# Mutating a minibinder against a Thermaceae quercetin 2,3-dioxygenase

The target is a quercetin 2,3-dioxygenase from Thermaceae, or possibly a single domain of it. The site is a largely hydrophobic stretch of β-strands, with neighboring loops and a short helix.

Target sequence: MGAYTRAMNVFPEWFKAFRHVTLWPGMDMPVLSGQGGQIGFGHVSEDTEVPEHAHSGQWGVVLEGRVEFVIGGERRVYTKGDYYHIPAGVPHSARLAAGTAFIDVWEGRRFSEESMK

Starting minibinder, 92 residues: MSKERELRRLQERLKPIMYRLFRDAPPHVPPEDIEAFLDPLFYIFSDPDLIPFMIGFMRVFVEFLEQVPGRRLTEEERREFEEIMRELRELA

Here is the predicted structure of the unmutated complex.
Amino acid sequence: MGAYTRAMNVFPEWFKAFRHVTLWPGMDMPVLSGQGGQIGFGHVSEDTEVPEHAHSGQWGVVLEGRVEFVIGGERRVYTKGDYYHIPAGVPHSARLAAGTAFIDVWEGRRFSEESMK
Amino acid sequence: MSKERELRRLQERLKPIMYRLFRDAPPHVPPEDIEAFLDPLFYIFSDPDLIPFMIGFMRVFVEFLEQVPGRRLTEEERREFEEIMRELRELA
Repeated sequence: MGAYTRAMNVFPEWFKAFRHVTLWPGMDMPVLSGQGGQIGFGHVSEDTEVPEHAHSGQWGVVLEGRVEFVIGGERRVYTKGDYYHIPAGVPHSARLAAGTAFIDVWEGRRFSEESMK
Repeated sequence: MSKERELRRLQERLKPIMYRLFRDAPPHVPPEDIEAFLDPLFYIFSDPDLIPFMIGFMRVFVEFLEQVPGRRLTEEERREFEEIMRELRELA
């Protein structure tokens, strides 16, 4: 349980200085933006359903908890240490268990400058 | 297996660059917090199937870090970083 668990109490305190996007009420996600993409650091405090949608390409990794994805019609469960790839334009939906934390990387600008706080 | 070895070698070259970027500018992140964040990521990135994720993450993350004055890659580090990214892409 060493260094990995020490740092992953949701995310380090200094992440609070990042700008964030509100995905839904009560869910603010820190987002880093670069010229070629964006990184999100997500954590959900309760069981959450994300409805089917599509956007630019996305990779992600589960740091804690459990995500049930349907990606391109294929259902699969992802837990700590698992990763996923969602190609650009592929429909996907998700169910996240309370306490789940994850990192996502999107190609291009997934969240507009105006949506970030 | 040859892919896994090359990935590890590339990660070993990348780690000191990443650690230095965190270390050298405000906000002053304690070294243990830097390790606690970066080490799990490199552990997860040890899977060759994650190379595209690693490339995407590193490009955005370095660009973000460099927005902080004093937290920029040196000329030598820039050349090394870009070489590592190119080699990762070819390995993927």

In the starting complex, the binder's third helix lies across the strands, from target W59 and Y83 to L32. Its second helix meets target F15, F41, V61 and L63, while its first helix and the following loop reach target W14.

Every structure and effect here is a computational prediction, with no experiment behind it. Each variant is built on, and compared with, the best design so far, called the reference. Mutations are always in the binder.

## D33L and F37I

Both mutations fall in the second helix, where D33 only grazes target W14 and F37 rests against target F15 and F41. Against the target, the pair makes for a worse predicted binder, so the starting design remains the reference.

The model cannot place this variant reliably. Isoleucine may be a poor substitute for a ring among aromatic neighbors, but D33L could also be responsible.

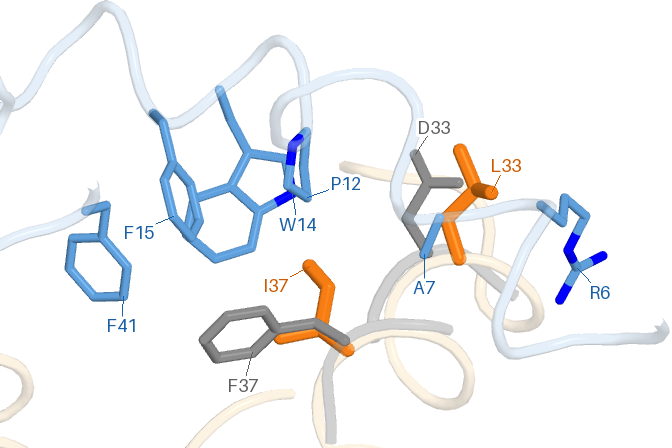
D33L and F37I overlaid on the reference pose near target W14, F15 and F41, with old side chains gray, new ones orange and target residues blue. Here and below, any dashes link polar atoms that lie close in one sampled model; the text goes by what most predictions agree on, which may be fewer bonds.

## F57V

Binder F57, in the third helix, sits on target I39, I103 and V105. From what the model says, F57V likely diminishes binding, and it is dropped.

No dependable pose emerges. Valine is still hydrophobic but much shorter than phenylalanine, so it probably cannot reach across this aliphatic patch.

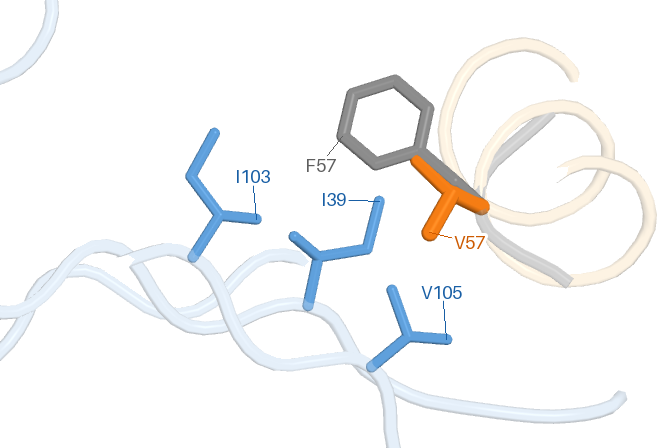
F57V superimposed on the reference pose beside target I39, I103 and V105.

## G56W

Binder G56, also in the third helix, makes only glancing contact with target V105. All told, the G56W variant is predicted to bind the target more weakly, and the reference stands.

Its placement is uncertain. A plausible explanation is that glycine lets the helix lie close to the sheet, leaving too little room for an indole ring.

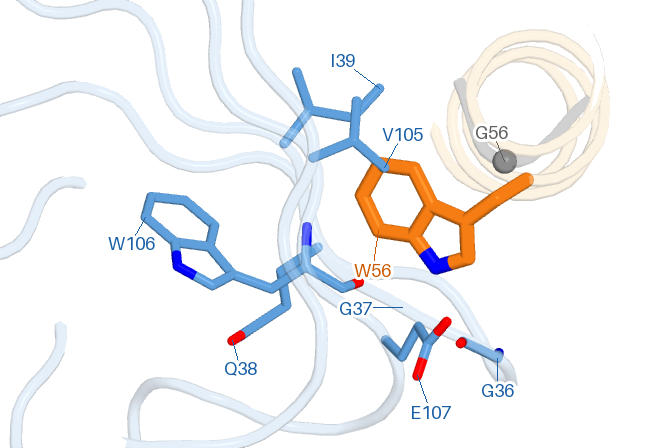
G56W overlaid on the reference pose, with target G37, Q38, I39 and V105 among the residues drawn.

## P40F and E63I

P40, in the binder's second helix, has no consistent contact with the target. Binder E63, in the third, lies against target G34 and Q35 and hydrogen-bonds to the Q35 backbone. Relative to the reference, the pair seems to disfavor complex formation in the model, and neither mutation is kept.

There is no trustworthy pose to inspect. Isoleucine's side chain cannot make glutamate's hydrogen bond, which may explain the loss, although this variant does not separate the two mutations.

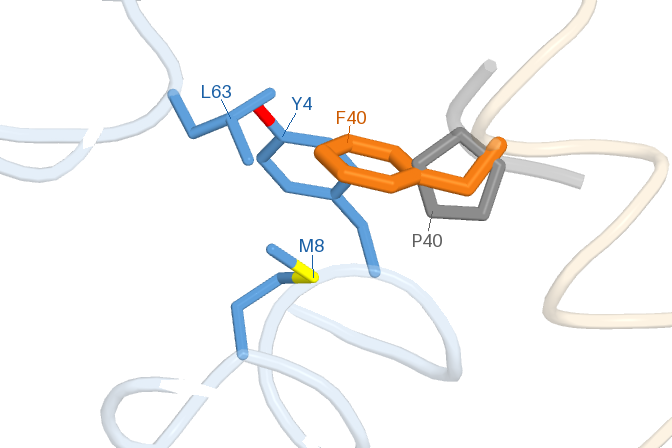
P40F laid onto the reference pose near target Y4, M8 and L63.

## F53S

Binder F53, early in the third helix, covers target W59, G60, V61, I103 and V105. Predicted affinity for F53S is compromised, so the reference is retained.

The model settles on no clear binding arrangement. Swapping a large ring for a small hydroxyl-bearing side chain presumably leaves much of this surface uncovered.

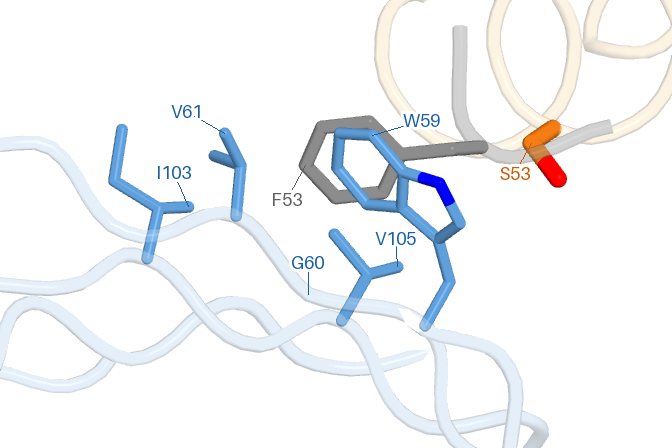
F53S with target W59, G60, V61, I103 and V105.

## V60I

Binder V60, midway along the third helix, contacts target G37, Q38 and I39. Binding-wise, the V60I variant is essentially unchanged in the prediction, and valine stays.

Isoleucine keeps target G37 and I39 and trades Q38 for L32 and G34. The extra methyl group appears to fit without adding a net benefit.

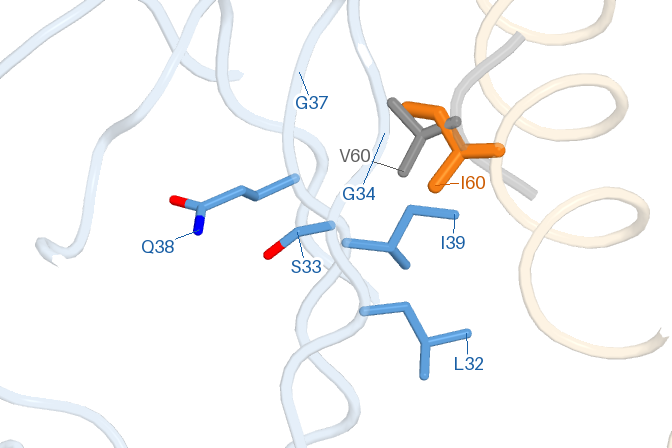
V60I among target L32, G34, G37, Q38 and I39.

## L50A

Binder L50 leans on target Y83 near the start of the third helix. Against the target, L50A makes for a far better predicted binder, and this variant becomes the reference.

Alanine still touches Y83, while the hydrogen bond from binder D49 to that tyrosine disappears. These contacts do not explain so large a gain. Perhaps leucine crowds the tyrosine, and a methyl group lets the helix settle more comfortably.

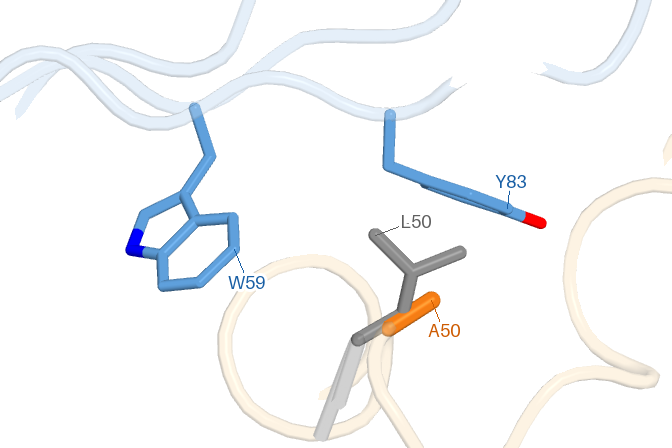
L50A next to target W59 and Y83.

## V60L

With L50A in place, binder V60 still rests on target G37, Q38 and I39. From what the model says, V60L likely diminishes binding severely, so it is discarded.

The variant has no reliable pose. Leucine and the tolerated isoleucine are the same size, which points to shape as the problem. Leucine branches one carbon farther from the backbone and may push its forked end into the target strand.

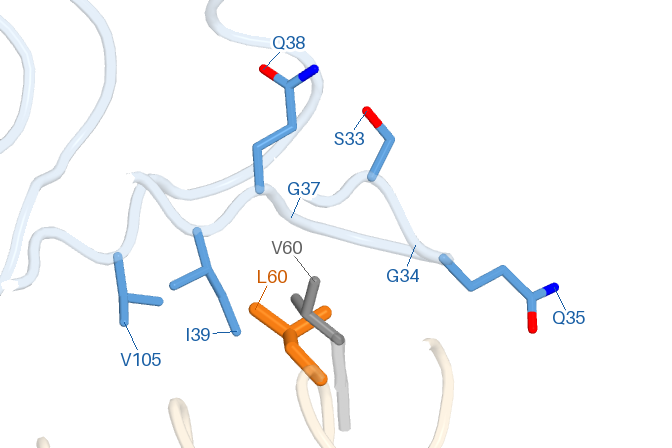
V60L near target G34, G37, Q38, I39 and V105.

## V60I on the L50A background

Isoleucine again replaces the binder valine facing target G37, Q38 and I39, now with A50 present. All told, this variant is expected to bind the target about as well as the reference, and it is not adopted.

Binder I60 touches the same residues as valine. Both side chains branch at the β-carbon, a shape that seems to suit this spot in either background.

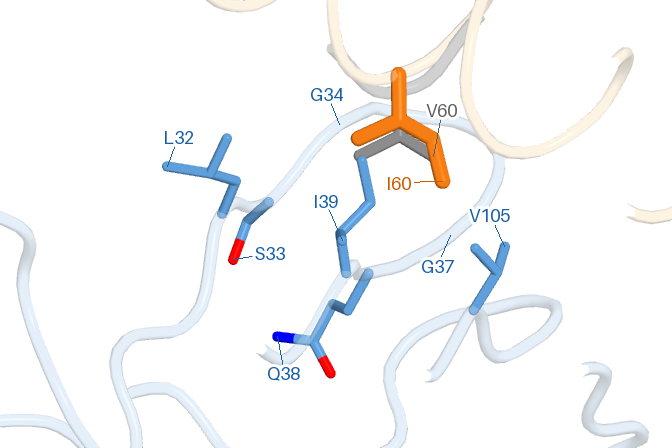
V60I on the L50A background, with target L32, G37, Q38 and I39.

## F64Y

Binder F64, farther along the third helix, nestles against target F18 and L32. Relative to the reference, F64Y is predicted to favor complex formation, and it is carried forward with L50A.

Tyrosine preserves those contacts and adds target S33, while binder E63 gains a hydrogen bond to the backbone of target G36. A ring with a polar tip probably suits this boundary between hydrophobic side chains and the more polar strand edge, though no hydrogen bond from the hydroxyl itself is seen.

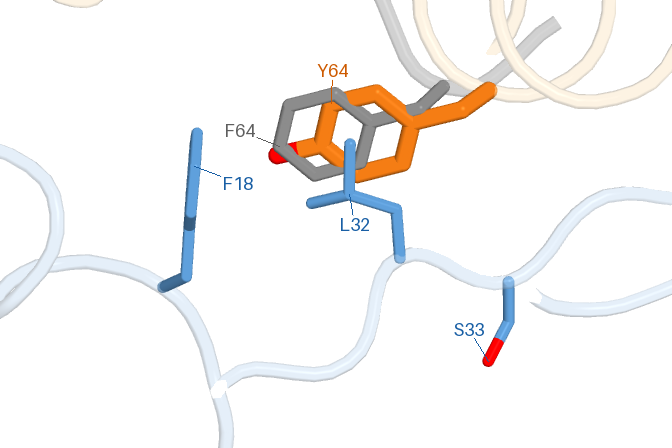
F64Y beside target F18, L32 and S33.

## P40W

Binder P40, in the second helix, still makes no lasting contact with the target. Predicted affinity for P40W is greatly improved, and the mutation joins the reference.

Tryptophan reaches target F11 and L63. Elsewhere, binder P27 picks up target A17, while binder D33, F37 and I44 lose contact with target W14, F41 and V61, respectively.

The indole probably fills hydrophobic space that proline leaves empty, and removing proline may also steady the helix. P40F removes it too, but that variant includes E63I and has a different background, so it is no clean test of an aromatic ring here.

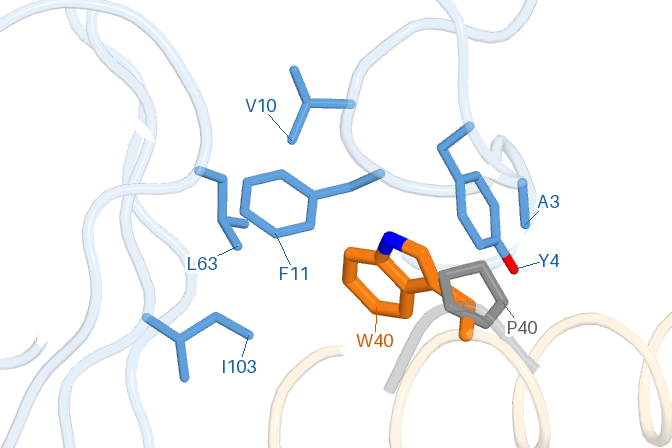
P40W with target Y4, V10, F11, L63 and I103.

## F53L and R71V

Binder F53 now contacts target W59, G60, V61, Y83, I103 and V105. R71 sits in a binder loop with no regular partner on the target. Binding-wise, the double variant is improved in the model, and both mutations enter the reference.

Leucine keeps all of those neighbors except I103, V71 does not engage the target, and binder I44 regains target V61. A slightly smaller hydrophobic side chain at 53 may let the helices seat better. That is the more direct explanation, but a contribution from R71V cannot be excluded.

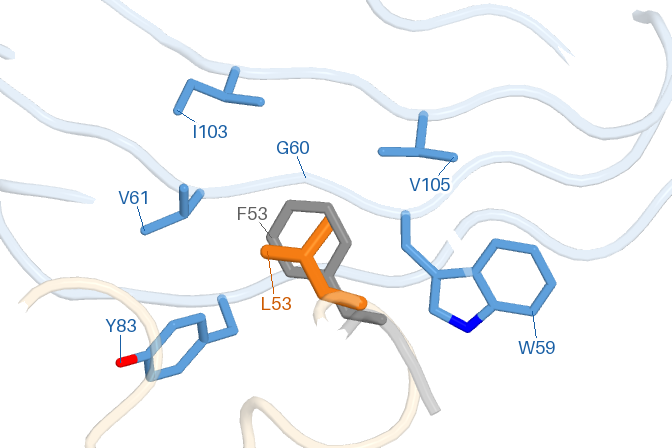
F53L against target W59, G60, V61, Y83, I103 and V105.

## V29I

Binder V29, in the loop after the first helix, touches target W14. Against the target, V29I makes for a practically unchanged binder in the prediction, so the reference keeps valine.

Isoleucine also meets only W14, suggesting that its added carbon finds little more to bury.

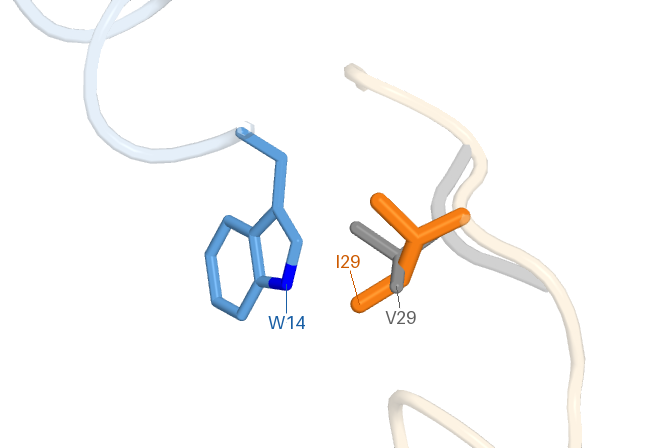
V29I beside target W14.

## D49M and L53H

At the start of the binder's third helix, D49 just brushes target Y83, while L53 covers target W59, G60, V61, Y83 and V105. From what the model says, the pair likely has little effect on binding, and neither mutation is carried forward.

Methionine finds no stable contact. Histidine retains target W59, G60 and Y83, loses V61 and V105, and hydrogen-bonds to the backbone of target G60 and Y84. Those bonds may repay the lost hydrophobic packing, although the two mutations could also offset each other.

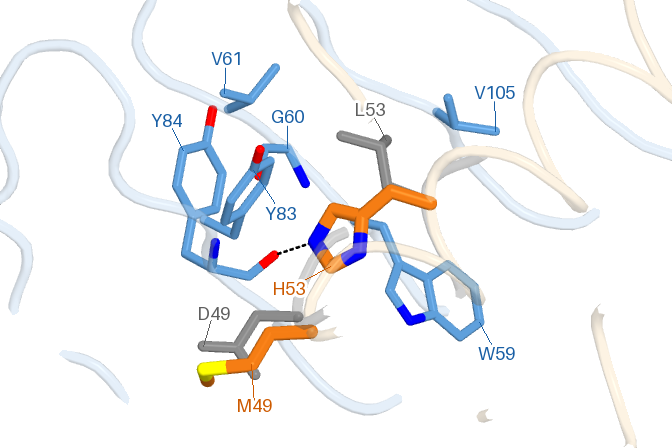
D49M and L53H with target W59, G60, V61, Y83, Y84 and V105.

## F22Y

Binder F22, in the first helix, lies against target W14. All told, the F22Y variant is modelled to bind much as the reference does, and it is not kept.

Tyrosine maintains the W14 contact, and binder P27 gains one with target F18. The ring shared by both residues probably does the work here, with the hydroxyl merely tolerated.

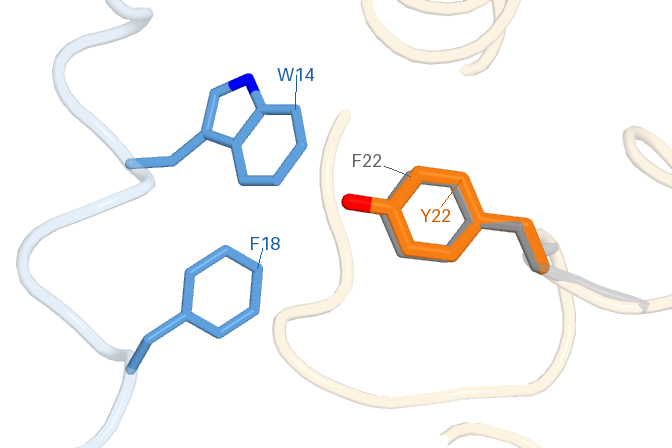
F22Y near target W14 and F18.

## D49R

This mutation reverses the charge of binder D49, which has only marginal contact with target Y83. Relative to the reference, D49R seems to leave predicted complex formation unaffected, so aspartate stays.

Arginine makes no persistent contact with the target. Together with the methionine variant, this suggests that position 49 contributes little in this background.

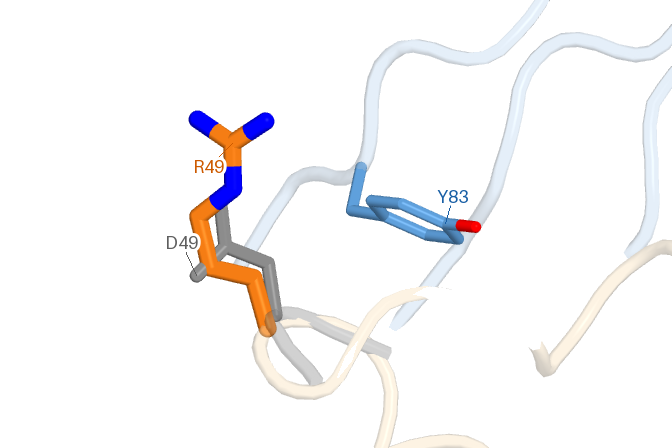
D49R next to target Y83.

## The resulting design

The best design overall carries P40W, L50A, F53L, F64Y and R71V. It is predicted to bind far better than the start, and its interface is modelled with confidence.

Final sequence: MSKERELRRLQERLKPIMYRLFRDAPPHVPPEDIEAFLDWLFYIFSDPDAIPLMIGFMRVFVEYLEQVPGVRLTEEERREFEEIMRELRELA

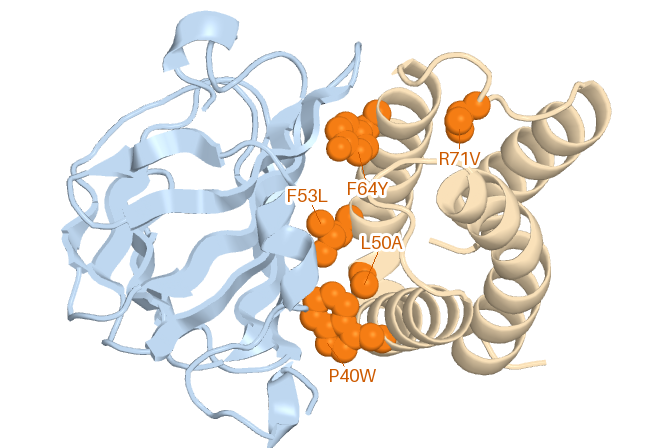
The whole final complex, with the target pale blue, the binder pale orange and side chains that differ from the start as orange spheres.

## What this target wants from a binder

The predictions favor a closely fitted hydrophobic helix across the target's strands. On the binder, that means small alanine at 50 beside target Y83, phenylalanine at 57 over target I39, I103 and V105, and β-branched valine or isoleucine at 60. Binder position 53 appears to need enough bulk to cover target W59 and its neighbors. Leucine is in the best design and histidine looks tolerated, though each is tested only alongside another mutation.

Around that core, the model favors tryptophan at binder position 40, against target F11 and L63, and tyrosine at 64, against target F18, L32 and S33. Binder E63 and Q67 supply hydrogen bonds to the target backbone, at Q35 and G36 for the former and S33 for the latter. Binder F22, P27, V29 and F37 gather around target W14, where the conservative swaps at 22 and 29 make little predicted difference.

The predictions argue against shrinking binder position 53 to serine or 57 to valine, and against tryptophan at 56 or leucine at 60. Keeping binder F37 and E63 also looks prudent, although the evidence for each comes from a double mutation.